Q: Which surface of the target does this antibody Fv cover?

The target is Clostridium perfringens holo-[acyl-carrier-protein] synthase: MIIGIGVDIIEIERVRQAIQNNKNFLSKLFTEREIDYFISRNMNSEVIAGNFAAKEAVSKALGTGIRGFSFKDIEILRNELGKPEVILHNGANLIGNKLVENNNSLRVHLSISHNNSSAIAYSVLEGEYYGNM

The starting Fv is: VH: QVQLVQSGAEVKKPGASVKVSCKASGYTFLDYIINWMRQAPGQGLEWMGWIVPASRFTTYADKFQGRVTFTLDTSISTAYMELSRLRSDDTAVYYCARAHMKTFALDYWGQGTLVTVSS VL: DVVMTQSPLSLPVTLGQPASISCRSSQSLLVPGLPNKLHWYLQKPGQSPQLLIYLVSKRASGVPDRFSGSGSGTDFTLKISRVEAEDVGVYYCMQSSFLLHTFGQGTKLEIK

Co-folded model of the target and the binder:
């Protein structure tokens, strides 16, 4: 059952400027694993903007925006195939679990795309029934 | 053969600026991060920050934020460090070194540039 | 900032004997799924620093196998199984697990 949906679009140049103008932008908003990934991608602003849009999209799908948890509590990584994966921590994990009733687990789907000027992220939250309990 | 060759020693007065160059050769300049360190006489190493050549992303250690600027000229594989509003305690040997993108290990260092700040 | 604390700061060693240098971080360098980015450098008298050990335990090219590194999280150790005259200098640990990198204070190794 679909529980929530969120989309966000962001201008890549605004993200580049935020990084340049605020030294703490990355360390306050992204986990060390995310920053390690960005560095492996040459600190490409498109990649960073994609992860930023992804966190916003997931927060909208949770129905809260960024309230009651930090931006770091929505962690966006990549699997071996390069597919975005979402990990919820702390308060974000608690909110996600409250959206899912008994015998259901939360699944977070995420797609990220960009062109030359913008990054867009799309997230769907799904309650997955695991019946044999 | 990987080499980082720095500009020569400089003597500056308090309040001036200094710009140290670091010319890289023997490797693909855009594939490695350039770090800057300094070492005051008789003291330990101090990390000043780094720059990613491909994106020009920079990070400065808090102590130097607002006084230091890292720049590049990729056409000649050269990195620059400019330190402004010099004080006598900025007297040090300044080093550039390259870092591997995945490990951040500083595997090749420049020879160092002595900057002396005195009235 | 992550503070790296080395001990001892001065290490006189008899030629041929083992030596051990400790490096402790004020915050854990352990990030799940990533290696501890802890490196060791040697600065011989009058020279630029040179990489000895990277990622805690991996020897850099050309570094003799008498040098070894170990540790995890907050506590790291560099060991020299048999000190030789060419090992004289100042040893630094450095963490690169965080965006702001930091060096330890250095350990001066000398032959007594």
């Amino acid at each position: 059952m679909i529980i929530g949906i969120g989309v966000d679009i962001i201008e890549i140049e605004r993200v580049r400027q935020a990084i340049q103008n605020n030294k703490n932008f990355l360390s306050k908003l992204f986990t060390e694993r995310e920053i390690d990934y960005f560095i492996s991608r040459n600190m490409n602003s498109e990649v960073i903007a994609g992860n930023f849009a992804a966190k916003e999209a997931v927060s909208k799908a949770l129905g809260t925006g960024i309230r009651g948890f930090s931006f770091k509590d929505i962690e966006i990584l990549r699997n071996e195939l390069g597919k975005p994966e979402v990990i919820l921590h702390n308060g974000a994990n608690l909110i996600g679990n409250k959206l899912v009733e008994n015998n259901n687990s939360l699944r977070v789907h995420l797609s990220i795309s960009h062109n030359n000027s913008s990054a867009i992220a799309y997230s769907v939250l799904e309650g997955e029934y695991y019946g044999n309990m | 053969q990987v080499q980082l060759v720095q500009s020569g020693a400089e003597v500056k007065k308090p309040g001036a600026s200094v710009k140290v160059s670091c010319k890289a050769s023997g490797y693909t300049f855009l594939d490695y991060i350039i770090n800057w360190m300094r070492q005051a006489p008789g003291q330990g190493l101090e990390w000043m920050g780094w720059i990613v050549p491909a994106s020009r992303f920079t990070t400065y250690a808090d102590k130097f934020q607002g006084r230091v600027t890292f720049t590049l000229d990729t056409s000649i594989s050269t990195a620059y460090m400019e330190l402004s509003r010099l004080r006598s305690d900025d007297t040090a040997v300044y080093y550039c070194a390259r870092a591997h993108m995945k490990t951040f290990a500083l595997d090749y260092w420049g020879q160092g540039t002595l900057v002396t700040v005195s009235s | 900032d992550v503070v790296m604390t080395q001990s001892p700061l001065s290490l006189p060693v008899t030629l041929g004997q083992p030596a051990s240098i400790s490096c402790r971080s004020s915050q854990s360098l352990l990030v799940p799924g990533l290696p501890n980015k802890l490196h060791w450098y040697l600065q011989k008298p009058g020279q630029s620093p040179q990489l000895l050990i990277y990622l805690v335990s991996k020897r850099a090219s050309g570094v003799p196998d008498r040098f070894s590194g170990s540790g995890s999280g907050t506590d790291f150790t560099l060991k020299i199984s048999r000190v030789e005259a060419e090992d004289v200098g100042v040893y630094y640990c450095m963490q690169s697990s965080f965006l702001l990198h930091t060096f330890g204070q250095g350990t001066k190794l000398e032959i007594k």

A: It covers a helical stretch carrying the target's Glu32, Arg33, Asp36 and Ile39, the following loop at Asn42 and Met43, and nearby Ile19 and Leu26. VL meets the charged residues, and VH the loop and hydrophobic ones. Structures and binding effects alike are computational predictions, not measurements. Numbering is sequential along each chain.

Q: Is the VL L34I mutant better, worse or the same as the start?

A: Worse, by prediction. VL Leu34, in CDR-L1, rests against the target's Arg33 and Asp36. Isoleucine branches closer to the backbone and may fit less well, though the mutant has no reliable pose to confirm this.

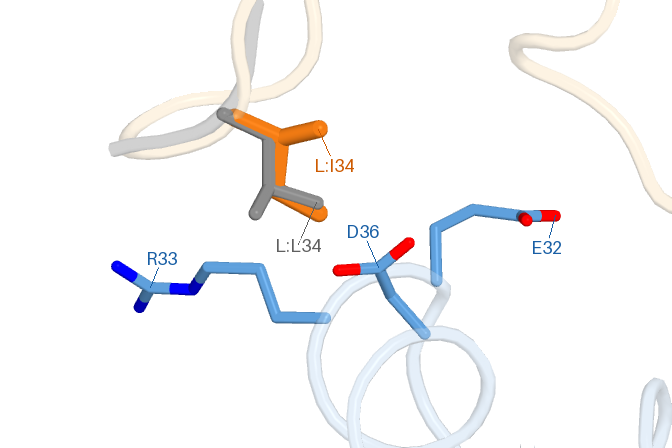
VL L34I, with the old side chain gray, the new one orange, and target Glu32, Arg33 and Asp36 blue. In every panel, a dashed line is a polar contact in that particular model; a bond that most other predictions lack is treated as absent in the text.

Q: Would VH V52N compromise the hold on the target?

A: Yes, a severe loss is predicted. VH Val52, in CDR-H2, lies against the target's Asn42. The mutant cannot be placed confidently, but polar asparagine may be a poor substitute for that compact, nonpolar contact.

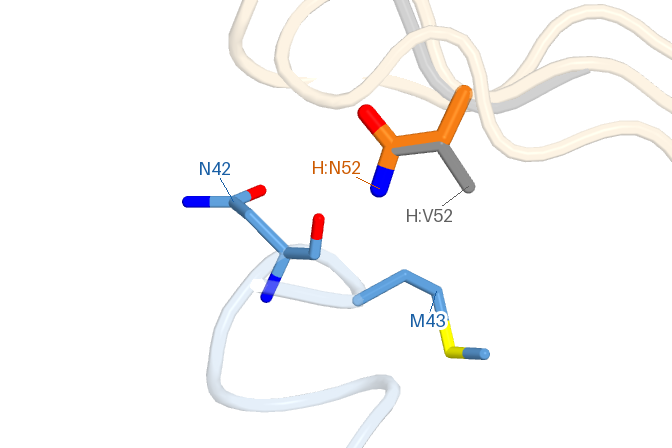
VH V52N, laid onto the earlier design's pose, with target Asn42 and Met43.

Q: Following VH F104T, how does binding compare?

A: It is predicted to be far better, making this the current lead. VH Phe104, in CDR-H3, presses on the target's Ile39, which threonine only grazes. Meanwhile VH Trp50 and Val52 gain contact with target Met43, and VL Leu99 with target Leu26. Removing the ring may let neighbouring loops settle closer.

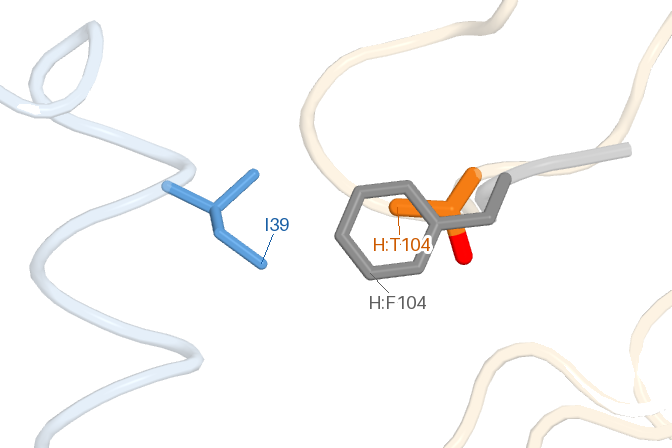
VH F104T with target Ile39.

Q: Should I expect VL L34N to boost binding?

A: No, expect a steep decline. The leucine's contacts with target Arg33 and Asp36 give way to an uncertain pose. Since isoleucine also falls short, both leucine's shape and its nonpolar character probably matter.

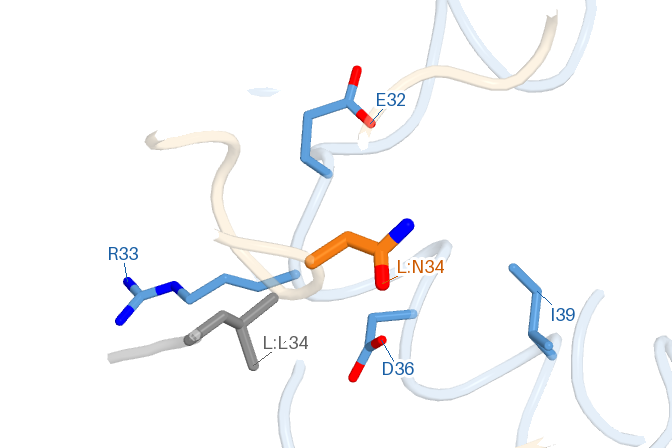
VL L34N, laid onto the earlier design's pose, with target Glu32, Arg33, Asp36 and Ile39.

Q: What does VL K37Y do to the interaction?

A: It is predicted to loosen it greatly. VL Lys37, in CDR-L1, forms a salt bridge with the target's Asp36. Tyrosine lacks the positive charge, a plausible cause, although no dependable pose emerges.

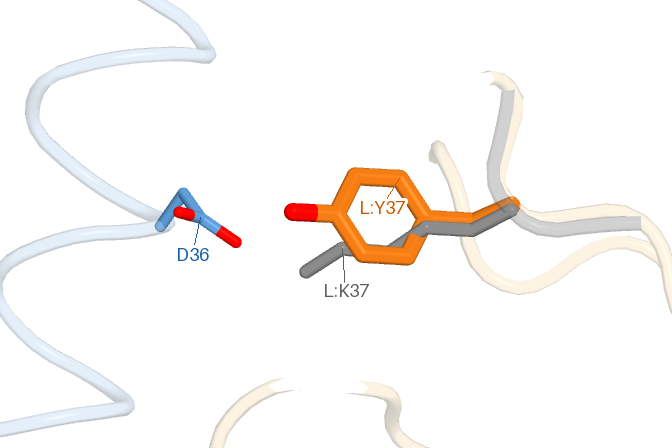
VL K37Y, laid onto the earlier design's pose, with target Asp36.

Q: Does VH A99S outperform the current lead?

A: No, their computed binding is alike, so alanine stays. Neither side chain at this CDR-H3 position touches the target steadily. VH Trp50 loses its contact with target Met43, apparently at little cost.

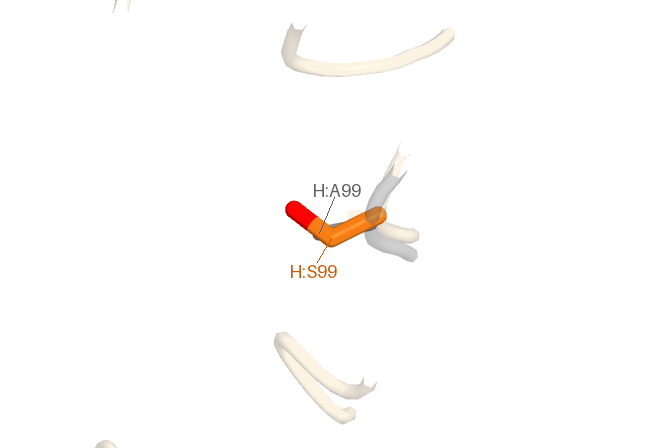
VH A99S, with no target residue close enough to draw.

Q: Is VH M101P with VL S97L better, worse or the same?

A: Better, by prediction, and both join the current lead. In CDR-H3, VH Met101 only brushes target Ile39 and Asn42, whereas proline sits against Ile39. In CDR-L3, leucine turns serine's glancing contact with target Glu32 into fuller packing. VH Trp50 loses target Met43. Proline may also stiffen its loop, but neither change can be credited alone.

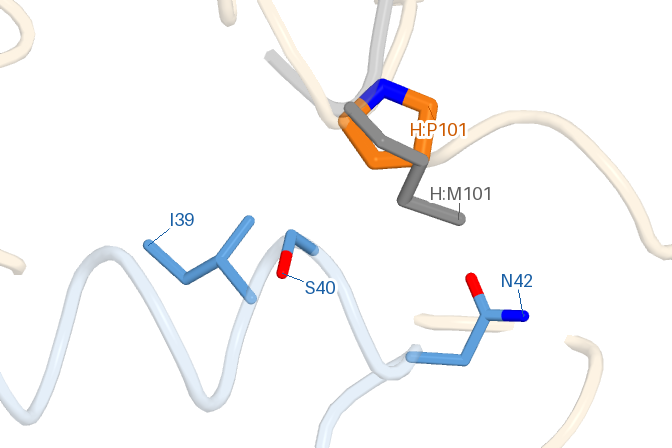
VH M101P with target Ile39, Ser40 and Asn42.

Q: Would VH S55Q with VH F57W compromise the hold?

A: Yes, the modelled hold is far weaker. In CDR-H2, VH Ser55 hydrogen-bonds to the backbone of target Asn42; glutamine instead leans on target Asn44. VH Phe57 covers target Ile19, Leu26 and Met43; tryptophan gives up Leu26, adds Arg16 and Gln20, and bonds to the Met43 backbone. VH Pro101 gains target Ser40, but VH Ala54 loses target Asn42 and VL Leu97 loses target Glu32. The bulkier pair may displace the loop, with each one's share unknown.

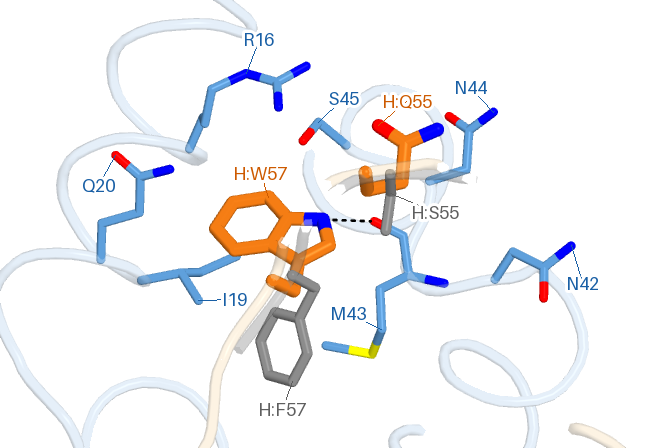
VH S55Q and F57W with target Arg16, Ile19, Gln20, Asn42, Met43 and Asn44.

Q: After VH V52L, how does the binder compare with the current lead?

A: It is predicted to bind worse. Leucine keeps valine's contacts with target Asn42 and Met43, but VH Pro101 comes off target Ile39. Together with the asparagine mutant, this suggests the position suits something both small and nonpolar.

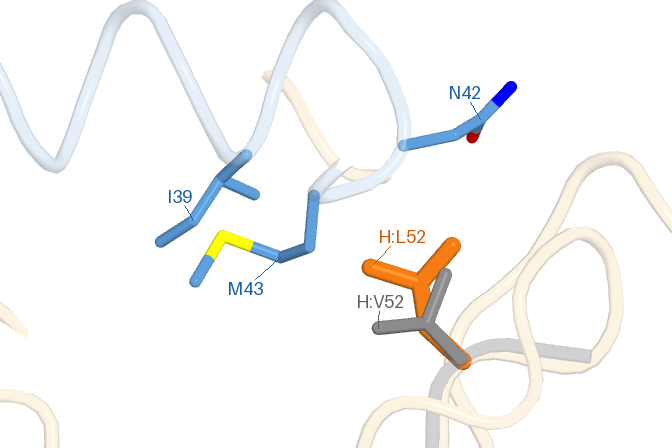
VH V52L with target Ile39, Asn42 and Met43.

Q: Should I expect a boost from VH S55R with VL F98N?

A: No, expect a large drop. Arginine trades serine's bond to the target's Asn42 backbone for packing and a hydrogen bond with Asn44. In CDR-L3, asparagine touches target Glu32, as phenylalanine does. VH Pro101 shifts from target Ile39 to Ser40, VL Leu99 gains target Ile39, and VL Leu97 loses target Glu32. Both mutants replacing VH Ser55 fare badly, hinting that its bond matters, but neither isolates it.

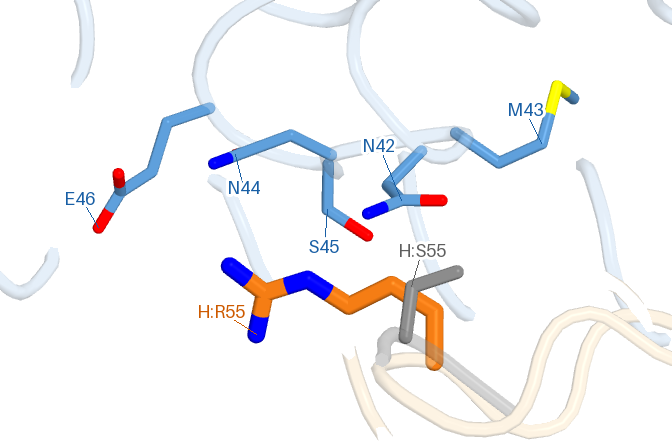
VH S55R with target Asn42, Met43, Asn44, Ser45 and Glu46.

Q: Say what VL K37R does to the interaction.

A: It loosens it, according to the prediction. Arginine retains lysine's salt bridge with target Asp36, so the contacts do not explain the loss. Charge alone seems insufficient; lysine's slimmer tip may fit better.

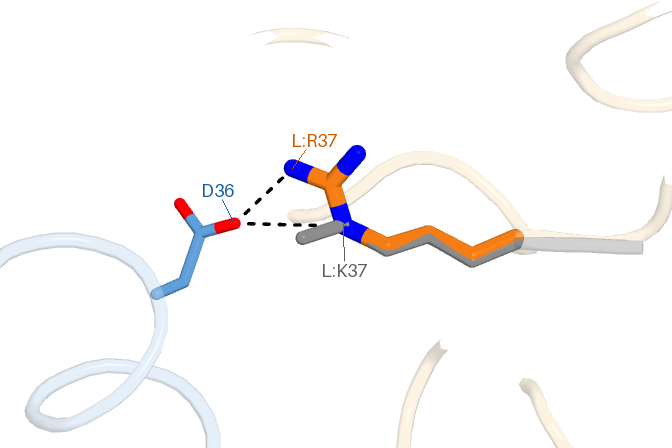
VL K37R with target Asp36.

Q: Does VH H100N beat the current lead?

A: No, they are predicted to perform alike, and histidine stays. Neither residue at this CDR-H3 position makes lasting contact with the target.

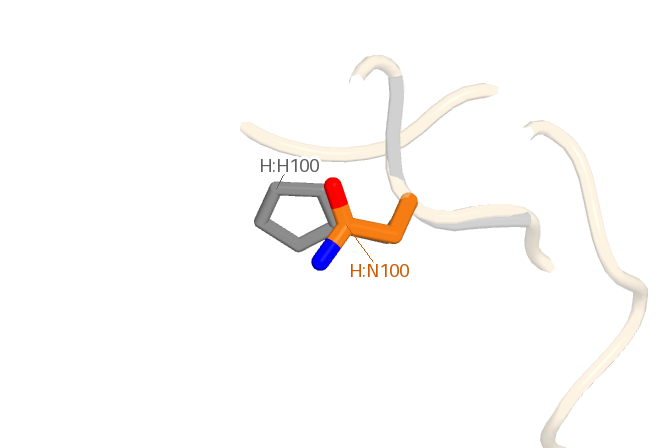
VH H100N, with no target residue close enough to draw.

Q: Is VH I33V better, worse or the same?

A: Worse in predicted binding. VH Ile33, in CDR-H1, just reaches target Ile39, while the shorter valine has no steady contact. Even that light touch may help enclose the hydrophobic side chain.

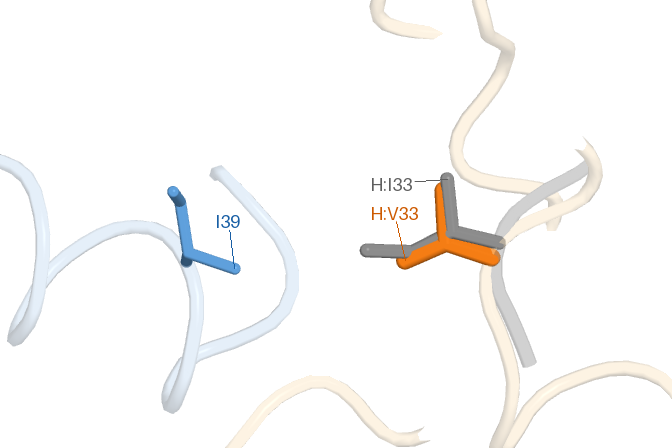
VH I33V with target Ile39.

Q: Would VL F98G weaken the hold?

A: Unlikely; the hold is predicted to tighten, and this becomes the current lead. VL Phe98 lies against target Glu32, whereas glycine only skims target Ile35 and Ile39. VL Leu99 gains target Ile39, VH Pro101 moves from target Ile39 to Ser40, and VL Leu97 loses target Glu32. Glycine may give CDR-L3 room or flexibility to settle. The same neighbouring shifts occur in the much poorer mutant containing VL F98N, so they do not guarantee a gain.

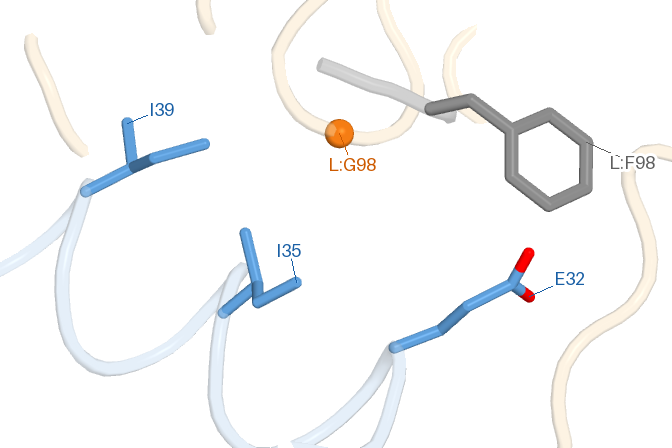
VL F98G with target Glu32, Ile35 and Ile39.

Q: Following VH H100T, how does binding compare?

A: Computed binding is comparable, so the change is not kept. Threonine, like histidine and asparagine, has no stable target contact here, which may explain the tolerance.

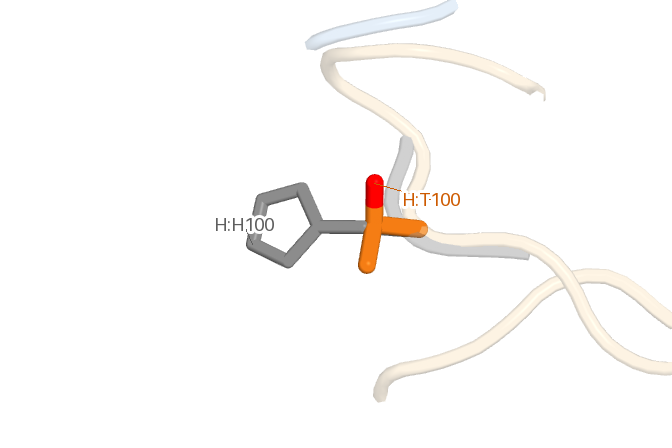
VH H100T, with no target residue close enough to draw.

Q: Should I expect VL K58N to boost binding?

A: No, expect about the same, and lysine stays. This CDR-L2 position engages the target steadily with neither residue, so its charge seems unimportant for the interface.

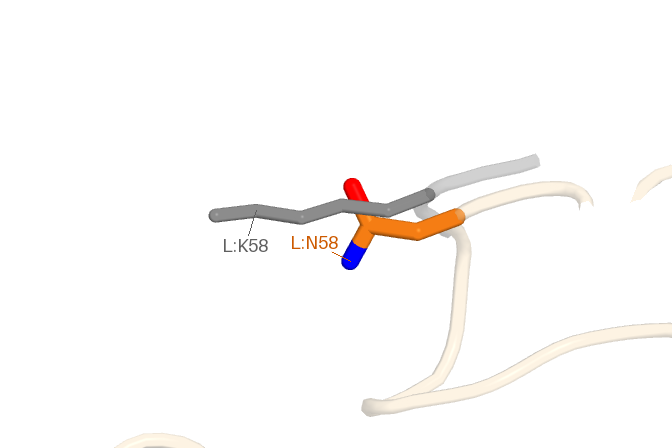
VL K58N, with no target residue close enough to draw.

Q: Which design ranks best overall?

A: The one carrying VH M101P and F104T with VL S97L and F98G. It is predicted to bind far better than the start, with a confidently modelled interface.

Its sequence is: VH: QVQLVQSGAEVKKPGASVKVSCKASGYTFLDYIINWMRQAPGQGLEWMGWIVPASRFTTYADKFQGRVTFTLDTSISTAYMELSRLRSDDTAVYYCARAHPKTTALDYWGQGTLVTVSS VL: DVVMTQSPLSLPVTLGQPASISCRSSQSLLVPGLPNKLHWYLQKPGQSPQLLIYLVSKRASGVPDRFSGSGSGTDFTLKISRVEAEDVGVYYCMQSLGLLHTFGQGTKLEIK

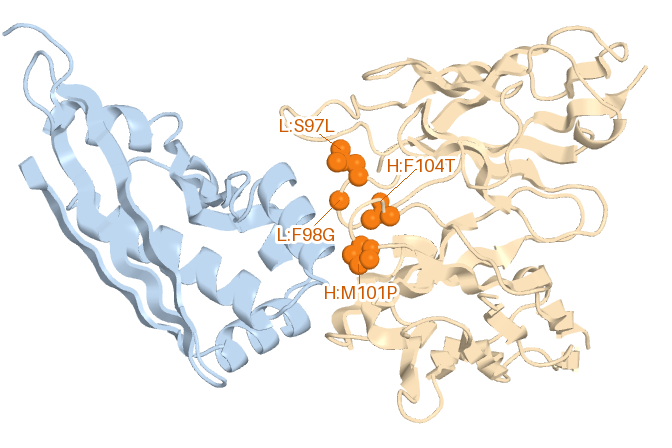
The whole final complex, with the target pale blue, the binder pale orange, and side chains differing from the start as orange spheres.

Q: What does this target want from a binder?

A: At the target's charged helix face, the predictions favor lysine at VL 37 to pair with Asp36, and leucine at VL 34 against Arg33 and Asp36. Beside them, VL Val31 adds packing and the VL Pro32 backbone bonds to target Arg33.

At the target's Asn42 and Met43, they favor compact, nonpolar valine at VH 52. Judging only from paired changes, they also favor serine at VH 55 for backbone hydrogen bonds and phenylalanine at VH 57 over target Ile19, Leu26 and Met43.

Around target Ile39, they favor keeping VH Ile33, with VH Trp50 and VL Leu99 supplying hydrophobic contact. Threonine at VH 104 and glycine at VL 98 do better than phenylalanine, and VH Pro101 and VL Leu97 are favored as a pair.

The predictions argue against asparagine at VH 52 or VL 34, bulkier side chains at the tested CDR-H2 positions, and assuming that a conservative swap at a contact is harmless.